# Nanobody substitutions against a Lachnobacterium bovis acetyltransferase

The target is a GNAT family acetyltransferase from Lachnobacterium bovis.

Target sequence: MLSYDDALNLNYYKKTTFTGWMQNMRFKIAKETNENDEDVFHAWIWQGPYIFALAPKDSFLEHFEPFNEDGRRATVDWINTEFEKNPLFYDKKICR

Starting nanobody, numbered sequentially like the target: EVQLVESGGGLVQAGGSLRLSCVASGIDIDNHGMAWYRQPPGNERDWVATIYSETTRYADSVKGRFTVSRDNAKNTLYLQMNSLEPEDTATYYCWDTRNGIWGQGTLVTVSS

Predicted starting complex, target first:
């Protein structure tokens, strides 16, 4: 599970994205500015093994939160929720 | 295109109740993450409640008083607000977590 402390704080997202994975799930979190000149978190998750640039675009689950501490925590909560509920994100061939 | 239109705001006395609606178009809100935020006069937008995959979450300041829900047939998000207090006075916005879109807001004024 991704913790709130594992994710970058707000200042790092001004210049940096955060990518990672949990088993067969990959994720990316970035700051974007929307059409209303508002900063948001944009998050993607997809099934591995593809890096973000190579993943099929229609395979992304996407999520947006306001760019503040509440939004940062909600983004982490979303990633963990999707990981827990989707068996395709687990390494199904790890057995025996 | 995604559009969110809030309604149901107004003037209400402390202790009263109000139900806000957010009608979505351009998306199907079924299994979609939706949230309510509020902006008190002169302040930043604060998180109020989220509904995602039948799970609901609430800010501590509203827990037990507010209930978020949705009607998928009407593509509408609701916020039932009970036991309203003057500090609940704010413009209430719905937020679409899938597309990162705000509604235009609906003003709630709670008088003492």
């Amino acid at each position: 599970m991704l913790s709130y402390d594992d994710a970058l704080n707000l200042n790092y997202y001004k210049k940096t994205t955060f990518t990672g994975w949990m088993q067969n799930m990959r994720f990316k979190i970035a700051k974007e500015t929307n059409e209303n000149d508002e900063d948001v978190f944009h998050a993607w998750i997809w099934q591995g093994p593809y890096i973000f640039a190579l993943a099929p675009k229609d395979s992304f689950l996407e999520h947006f939160e306001p760019f503040n501490e509440d939004g940062r925590r909600a983004t982490v909560d979303w990633i963990n929720t999707e990981f827990e509920k989707n068996p395709l994100f687990y390494d199904k061939k790890i057995c025996r | 295109e995604v559009q969110l239109v809030e309604s149901g705001g107004g003037l209400v006395q402390a202790g009263g109740s109000l139900r806000l609606s957010c009608v979505a178009s351009g998306i199907d809100i079924d299994n979609h993450g939706m949230a309510w935020y509020r902006q008190p006069p002169g302040n930043e937008r604060d998180w109020v409640a989220t509904i995602y995959s039948e799970t609901t979450r609430y800010a501590d300041s509203v827990k037990g008083r507010f209930t978020v829900s949705r009607d998928n047939a009407k593509n509408t998000l609701y916020l039932q607000m009970n036991s309203l207090e003057p500090e609940d006075t704010a413009t209430y916005y719905c937020w679409d977590t899938r597309n990162g879109i705000w509604g235009q807001g609906t003003l709630v004024t709670v008088s003492s």

Each effect rests on a model's assessment of the interface, so structures and outcomes alike are computed, not measured.

## Arginines in CDR3 and CDR2

The starting nanobody is the first template. The substitution p.Arg98Gly removes a CDR3 side chain that only grazes the target's Glu62 and Phe64. Given this substitution, the design is expected to fall far short of the template in binding. No reliable pose emerges, a loss that such faint contacts do not explain.

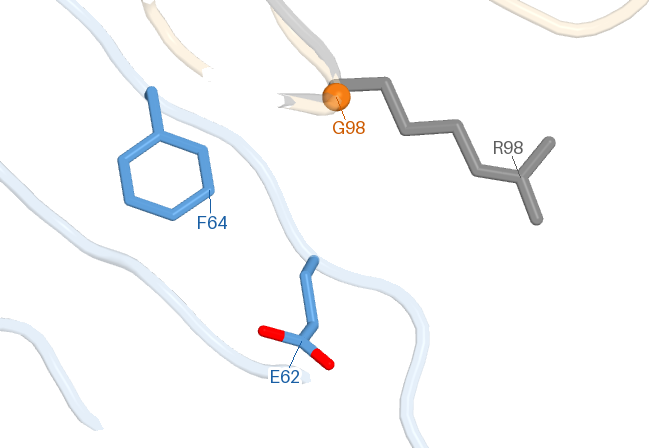
p.Arg98Gly laid onto the template's pose near target Glu62 and Phe64, with the old side chain gray, the new residue orange and target residues blue. Dashes in these pictures mark polar contacts in a single prediction; the text counts only contacts that most of the models share.

In CDR2, p.Arg57Gly replaces an arginine that forms a salt bridge with Asp77 on a target helix. For this design, binding probably deteriorates sharply. The model cannot place the nanobody with confidence. Glycine has neither charge nor reach, so losing the bridge is a likely cause.

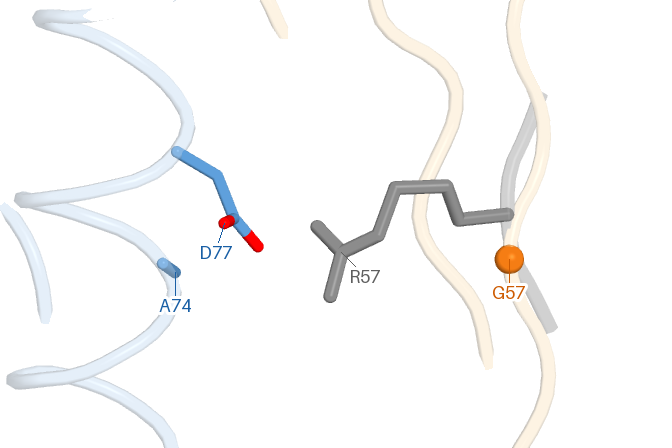
p.Arg57Gly with target Ala74 and Asp77.

Next, p.Arg98Asn puts a short, neutral amide in place of the arginine beside target Glu62 and Phe64. The change is predicted to hurt binding badly, and the pose is again uncertain. Since neither glycine nor asparagine substitutes for it, Arg98 may contribute through long-range charge attraction or by shaping its loop.

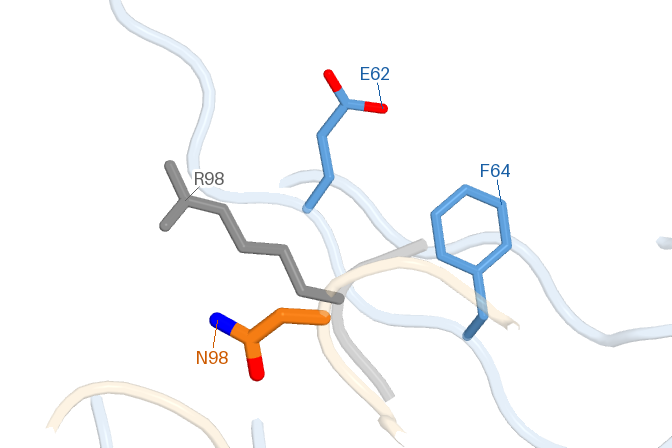
p.Arg98Asn with target Glu62 and Phe64.

## CDR3 along the target strand

The substitution p.Thr97Ser removes a methyl group from a residue that rests against target His63 and shares a backbone-to-backbone hydrogen bond with Phe64. This design is expected to surpass the template in binding, and replaces it. Ser97 keeps both interactions and adds hydrogen bonds to the target's Phe64 backbone and Glu65. Without the methyl, the hydroxyl is probably freer to turn toward the strand.

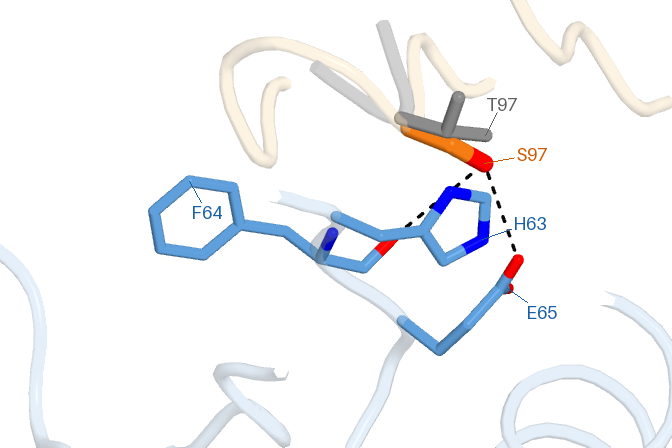
p.Thr97Ser with target His63, Phe64 and Glu65.

Further along CDR3, p.Gly100Ala adds a methyl where glycine only brushes target Asn34 and Phe64. Binding probably improves, and the substitution is carried forward. Ala100 now packs against the target's Phe64. A small hydrophobic group plausibly fills spare room there, and may also stiffen the loop.

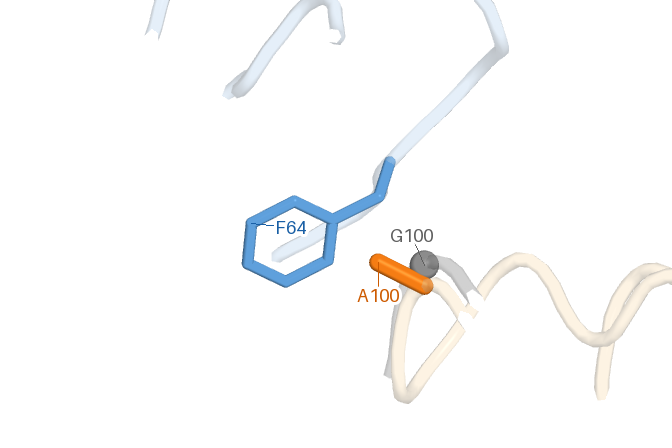
p.Gly100Ala with target Phe64.

## The CDR2 face and Trp95

One design combines p.Tyr52Leu and p.Ser53Trp. In the template, Tyr52 hydrogen-bonds to target Trp78 and Glu82 and lies against Trp78 and Thr81, while Ser53 scarcely reaches Lys85. The pair is predicted to help binding, and both join the template. Leu52 keeps the packing but gives up the hydrogen bonds. Trp53 covers target Thr81, Glu82 and Lys85 and hydrogen-bonds to Glu82. Broader coverage of the helix may explain the gain, though this design cannot divide the credit.

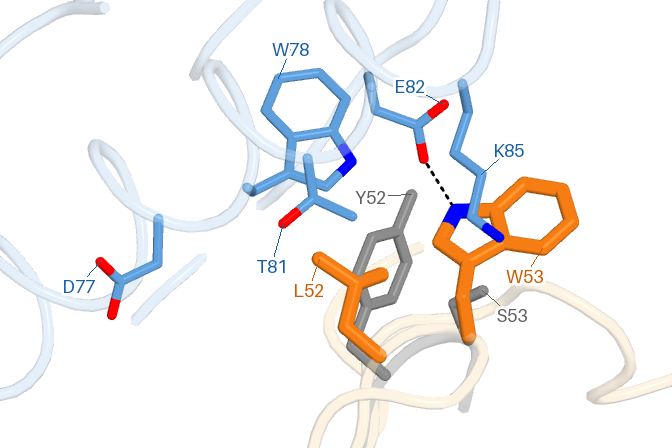
p.Tyr52Leu and p.Ser53Trp with target Asp77, Trp78, Thr81, Glu82 and Lys85.

Another pair is p.Glu54Gln with p.Trp95Thr. In CDR2, Glu54 now forms a salt bridge with target Lys85. In CDR3, Trp95 lies across target Phe64, Glu65 and Pro66 and hydrogen-bonds to the Phe64 backbone. Given both substitutions, the design is expected to bind far less well than the template. It has no dependable pose. Glutamine lacks the charge and threonine lacks the broad ring, so either or both could be responsible.

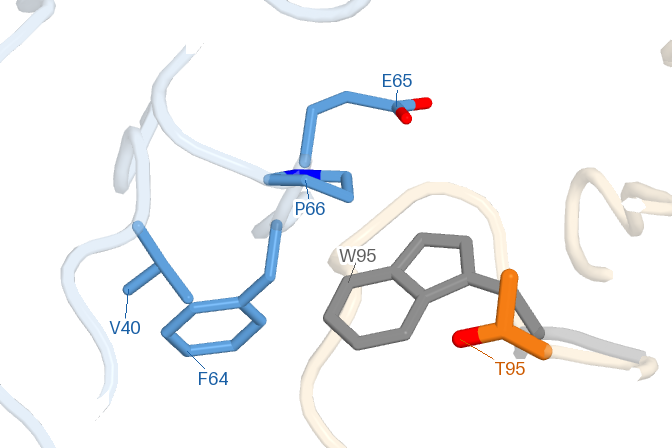
p.Trp95Thr laid onto the template's pose, with target Val40, Phe64, Glu65 and Pro66.

On its own, p.Glu54Lys reverses the charge of the residue paired with target Lys85. For this design, binding probably deteriorates greatly. The nanobody shifts, and Lys54 finds no stable partner. Leu52 also loses its packing on target Thr81, and Trp53 its hydrogen bond to Glu82. Replacing attraction with repulsion likely unsettles this part of CDR2.

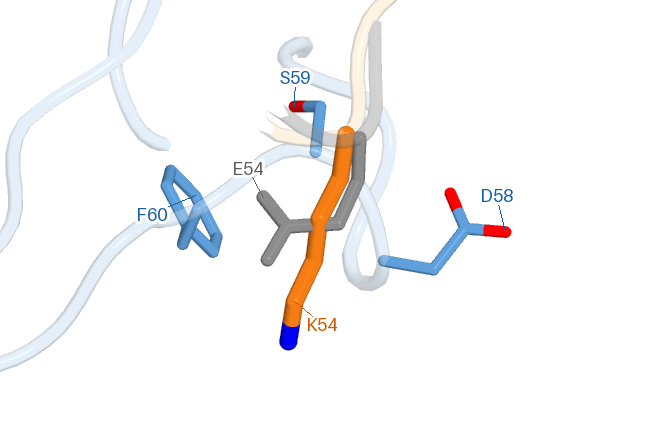
p.Glu54Lys with the old binder laid onto the new pose, showing target Asp58, Ser59 and Phe60.

With p.Leu52Phe, an aromatic ring replaces the leucine that sits against target Trp78 and Thr81. The change is predicted to hurt binding, so leucine stays. Phe52 retains both contacts and also reaches target Asp77, so the contacts alone do not explain the decline. A rigid ring may fit less comfortably than leucine beside the binder's Trp53.

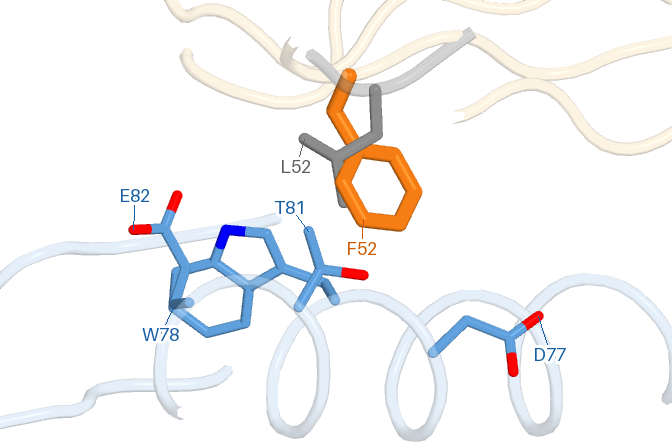
p.Leu52Phe with target Asp77, Trp78, Thr81 and Glu82.

The substitution p.Arg57Val puts a short, branched side chain where arginine both leans on target Asp77 and pairs with its charge. The design is expected to fall well short of the template in binding, and its placement is uncertain. Valine and glycine both remove the long, positive side chain, which suggests that the salt bridge matters and that a small hydrophobic group cannot replace it.

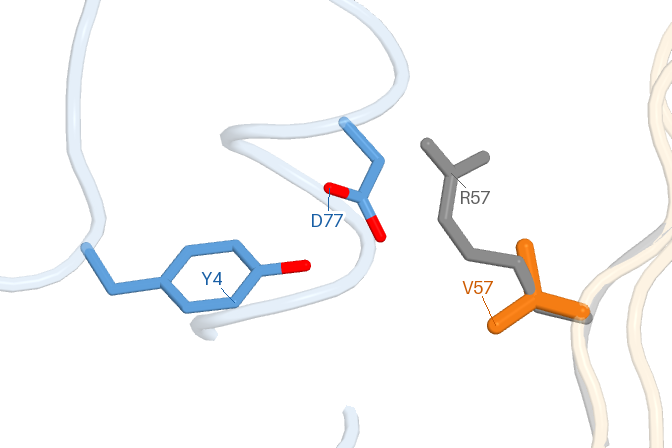
p.Arg57Val laid onto the template's pose, with target Tyr4 and Asp77.

## CDR1

The substitution p.Asp28Thr alters a residue with no persistent target contact. Binding probably improves, and this design becomes the template. Thr28 makes no persistent contact either, leaving the gain unexplained by the interface. Removing a negative charge might suit this acidic target, or the loop's shape might change.

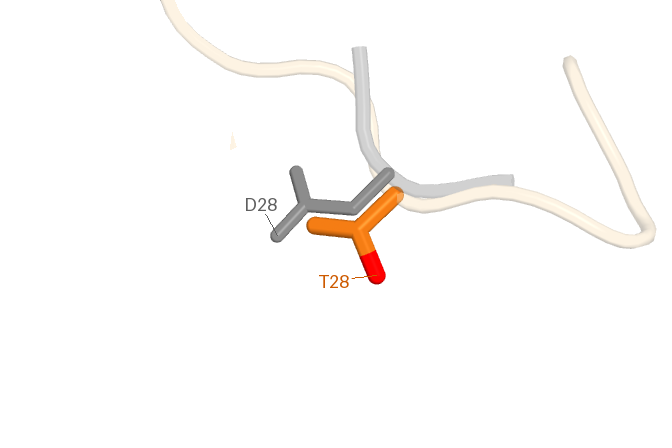
p.Asp28Thr, with no target residue close enough to be drawn.

## Helix and strand contacts of CDR2 and CDR3

The next design pairs p.Leu52Tyr with p.Ser97Asn. Leu52 packs against target Trp78 and Thr81, while Ser97 touches His63 and hydrogen-bonds to Phe64 and Glu65. Together the changes are predicted to hurt binding severely, and no trustworthy pose results. Earlier templates accommodate Tyr52, which casts some suspicion on the larger asparagine at 97. Those templates lack Trp53, however, so the blame remains unassigned.

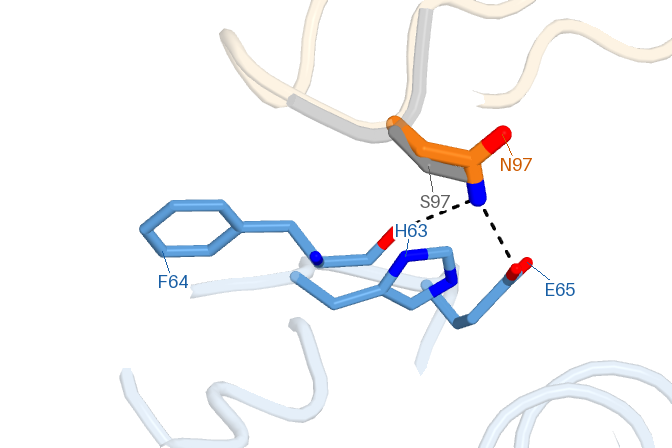
p.Ser97Asn with target His63, Phe64 and Glu65.

The reversion p.Ser97Thr restores the methyl on the residue bonded to target Phe64 and Glu65. Given this substitution, the design is expected to bind less well than the template. Thr97 keeps the His63 packing and the backbone pairing, but trades serine's additional bonds to target Phe64 and Glu65 for one to His63. Binder Trp47 also gains a backbone hydrogen bond to target Asp70, apparently without compensating. Both directions of this exchange favor serine, probably for the way its hydroxyl meets the strand.

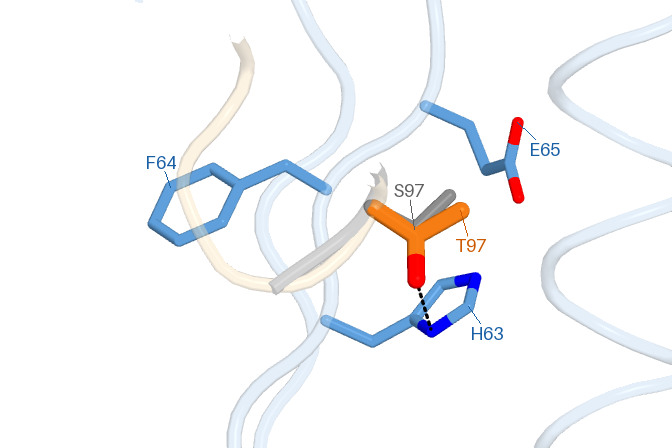
p.Ser97Thr with target His63, Phe64 and Glu65.

With p.Ala100Trp, a large double ring replaces the methyl resting on target Phe64. Binding probably deteriorates drastically, and the model settles on no convincing pose. Alanine outperforms both glycine and tryptophan, suggesting a space that rewards a little filling but cannot take much bulk.

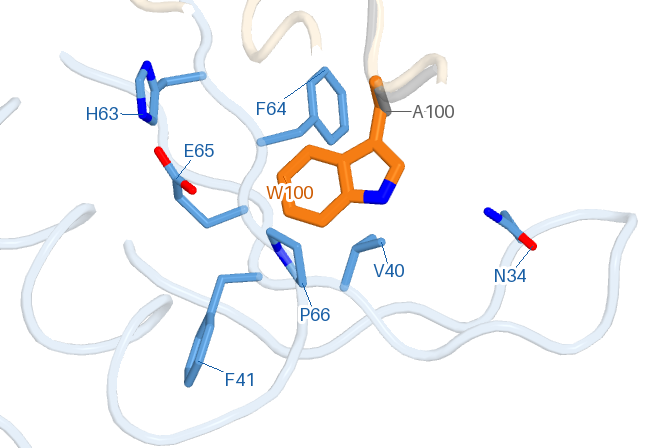
p.Ala100Trp laid onto the template's pose, with target residues including Asn34, Val40, Phe41 and Phe64.

The substitutions p.Glu54Arg and p.Trp95Arg replace the partner of target Lys85 and the ring that spans target Phe64 through Pro66. The combination is predicted to hurt binding greatly, and leaves the pose unresolved. Arg54 may repel Lys85, as Lys54 seems to, while Arg95 may be a poor substitute for tryptophan's rigid surface. Position 95 never changes alone, so its share is unknown.

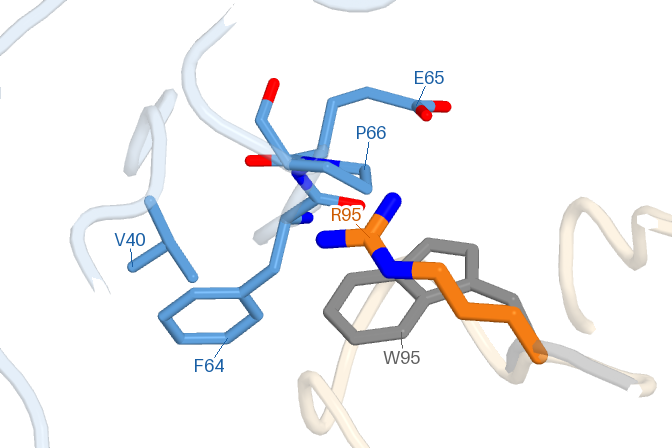
p.Trp95Arg laid onto the template's pose, with target Val40, Phe64, Glu65 and Pro66.

The reversion p.Trp53Ser removes the ring that lies on target Thr81 and Lys85 and hydrogen-bonds to Glu82. This design is expected to fall short of the template in binding. Ser53 makes only glancing contact with Thr81 and Lys85. Binder Leu52 gains packing on target Asp77, but Glu54 loses its salt bridge to Lys85. This isolates a benefit of Trp53 alongside Leu52, and suggests that the ring also helps position the neighboring charge pair.

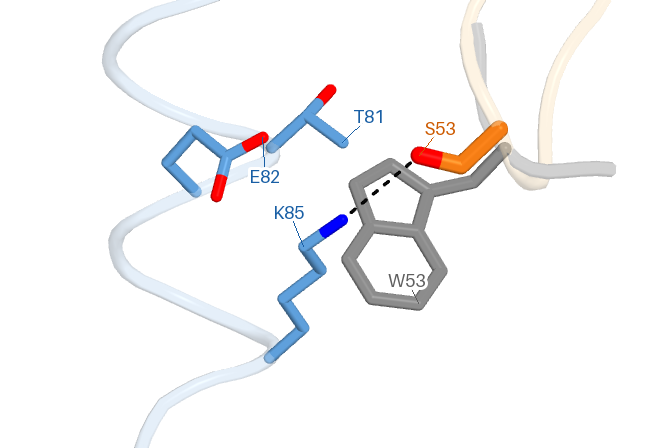
p.Trp53Ser with target Thr81, Glu82 and Lys85.

## The resulting complex

The best design carries p.Asp28Thr, p.Tyr52Leu, p.Ser53Trp, p.Thr97Ser and p.Gly100Ala. It is predicted to bind far better than the starting nanobody, with a confidently modelled interface.

Final sequence: EVQLVESGGGLVQAGGSLRLSCVASGITIDNHGMAWYRQPPGNERDWVATILWETTRYADSVKGRFTVSRDNAKNTLYLQMNSLEPEDTATYYCWDSRNAIWGQGTLVTVSS

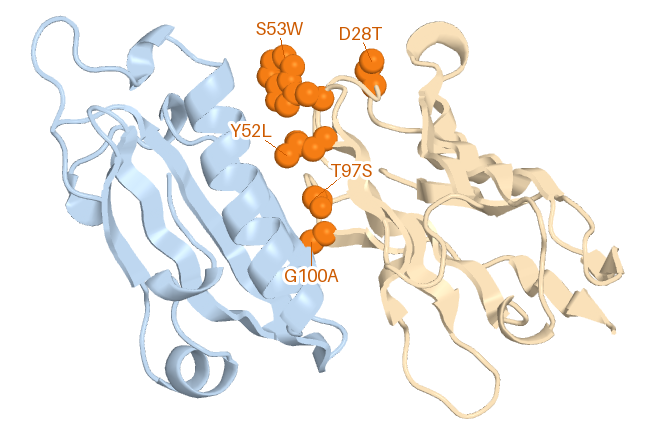
The whole final complex, with the target pale blue, the binder pale orange and side chains that differ from the start as orange spheres.

## What the predictions favor

Along the target helix, the predictions favor complementary charges flanking a packed surface. Binder Arg57 pairs with target Asp77, and binder Glu54 with target Lys85. Between these pairs, leucine at binder position 52 suits target Trp78 and Thr81, while tryptophan at 53 covers Thr81 and Lys85 and hydrogen-bonds to Glu82.

Along the target strand from His63 to Pro66, they favor a small, unbranched hydroxyl side chain at binder position 97 and a methyl at 100. Binder Trp95 supplies broad packing and a hydrogen bond, although its importance is inferred only from its contacts and from paired substitutions. In the framework, Tyr37 and Trp102 rest on target Pro66 and Trp47 on target Asp70, all three untested by substitution. Arg98 and Thr28 are also favored, for reasons the contacts do not reveal.

The predictions argue against a positive charge at binder position 54, short uncharged residues at 57 or 98, phenylalanine at 52, serine at 53, threonine at 97 and great bulk at 100.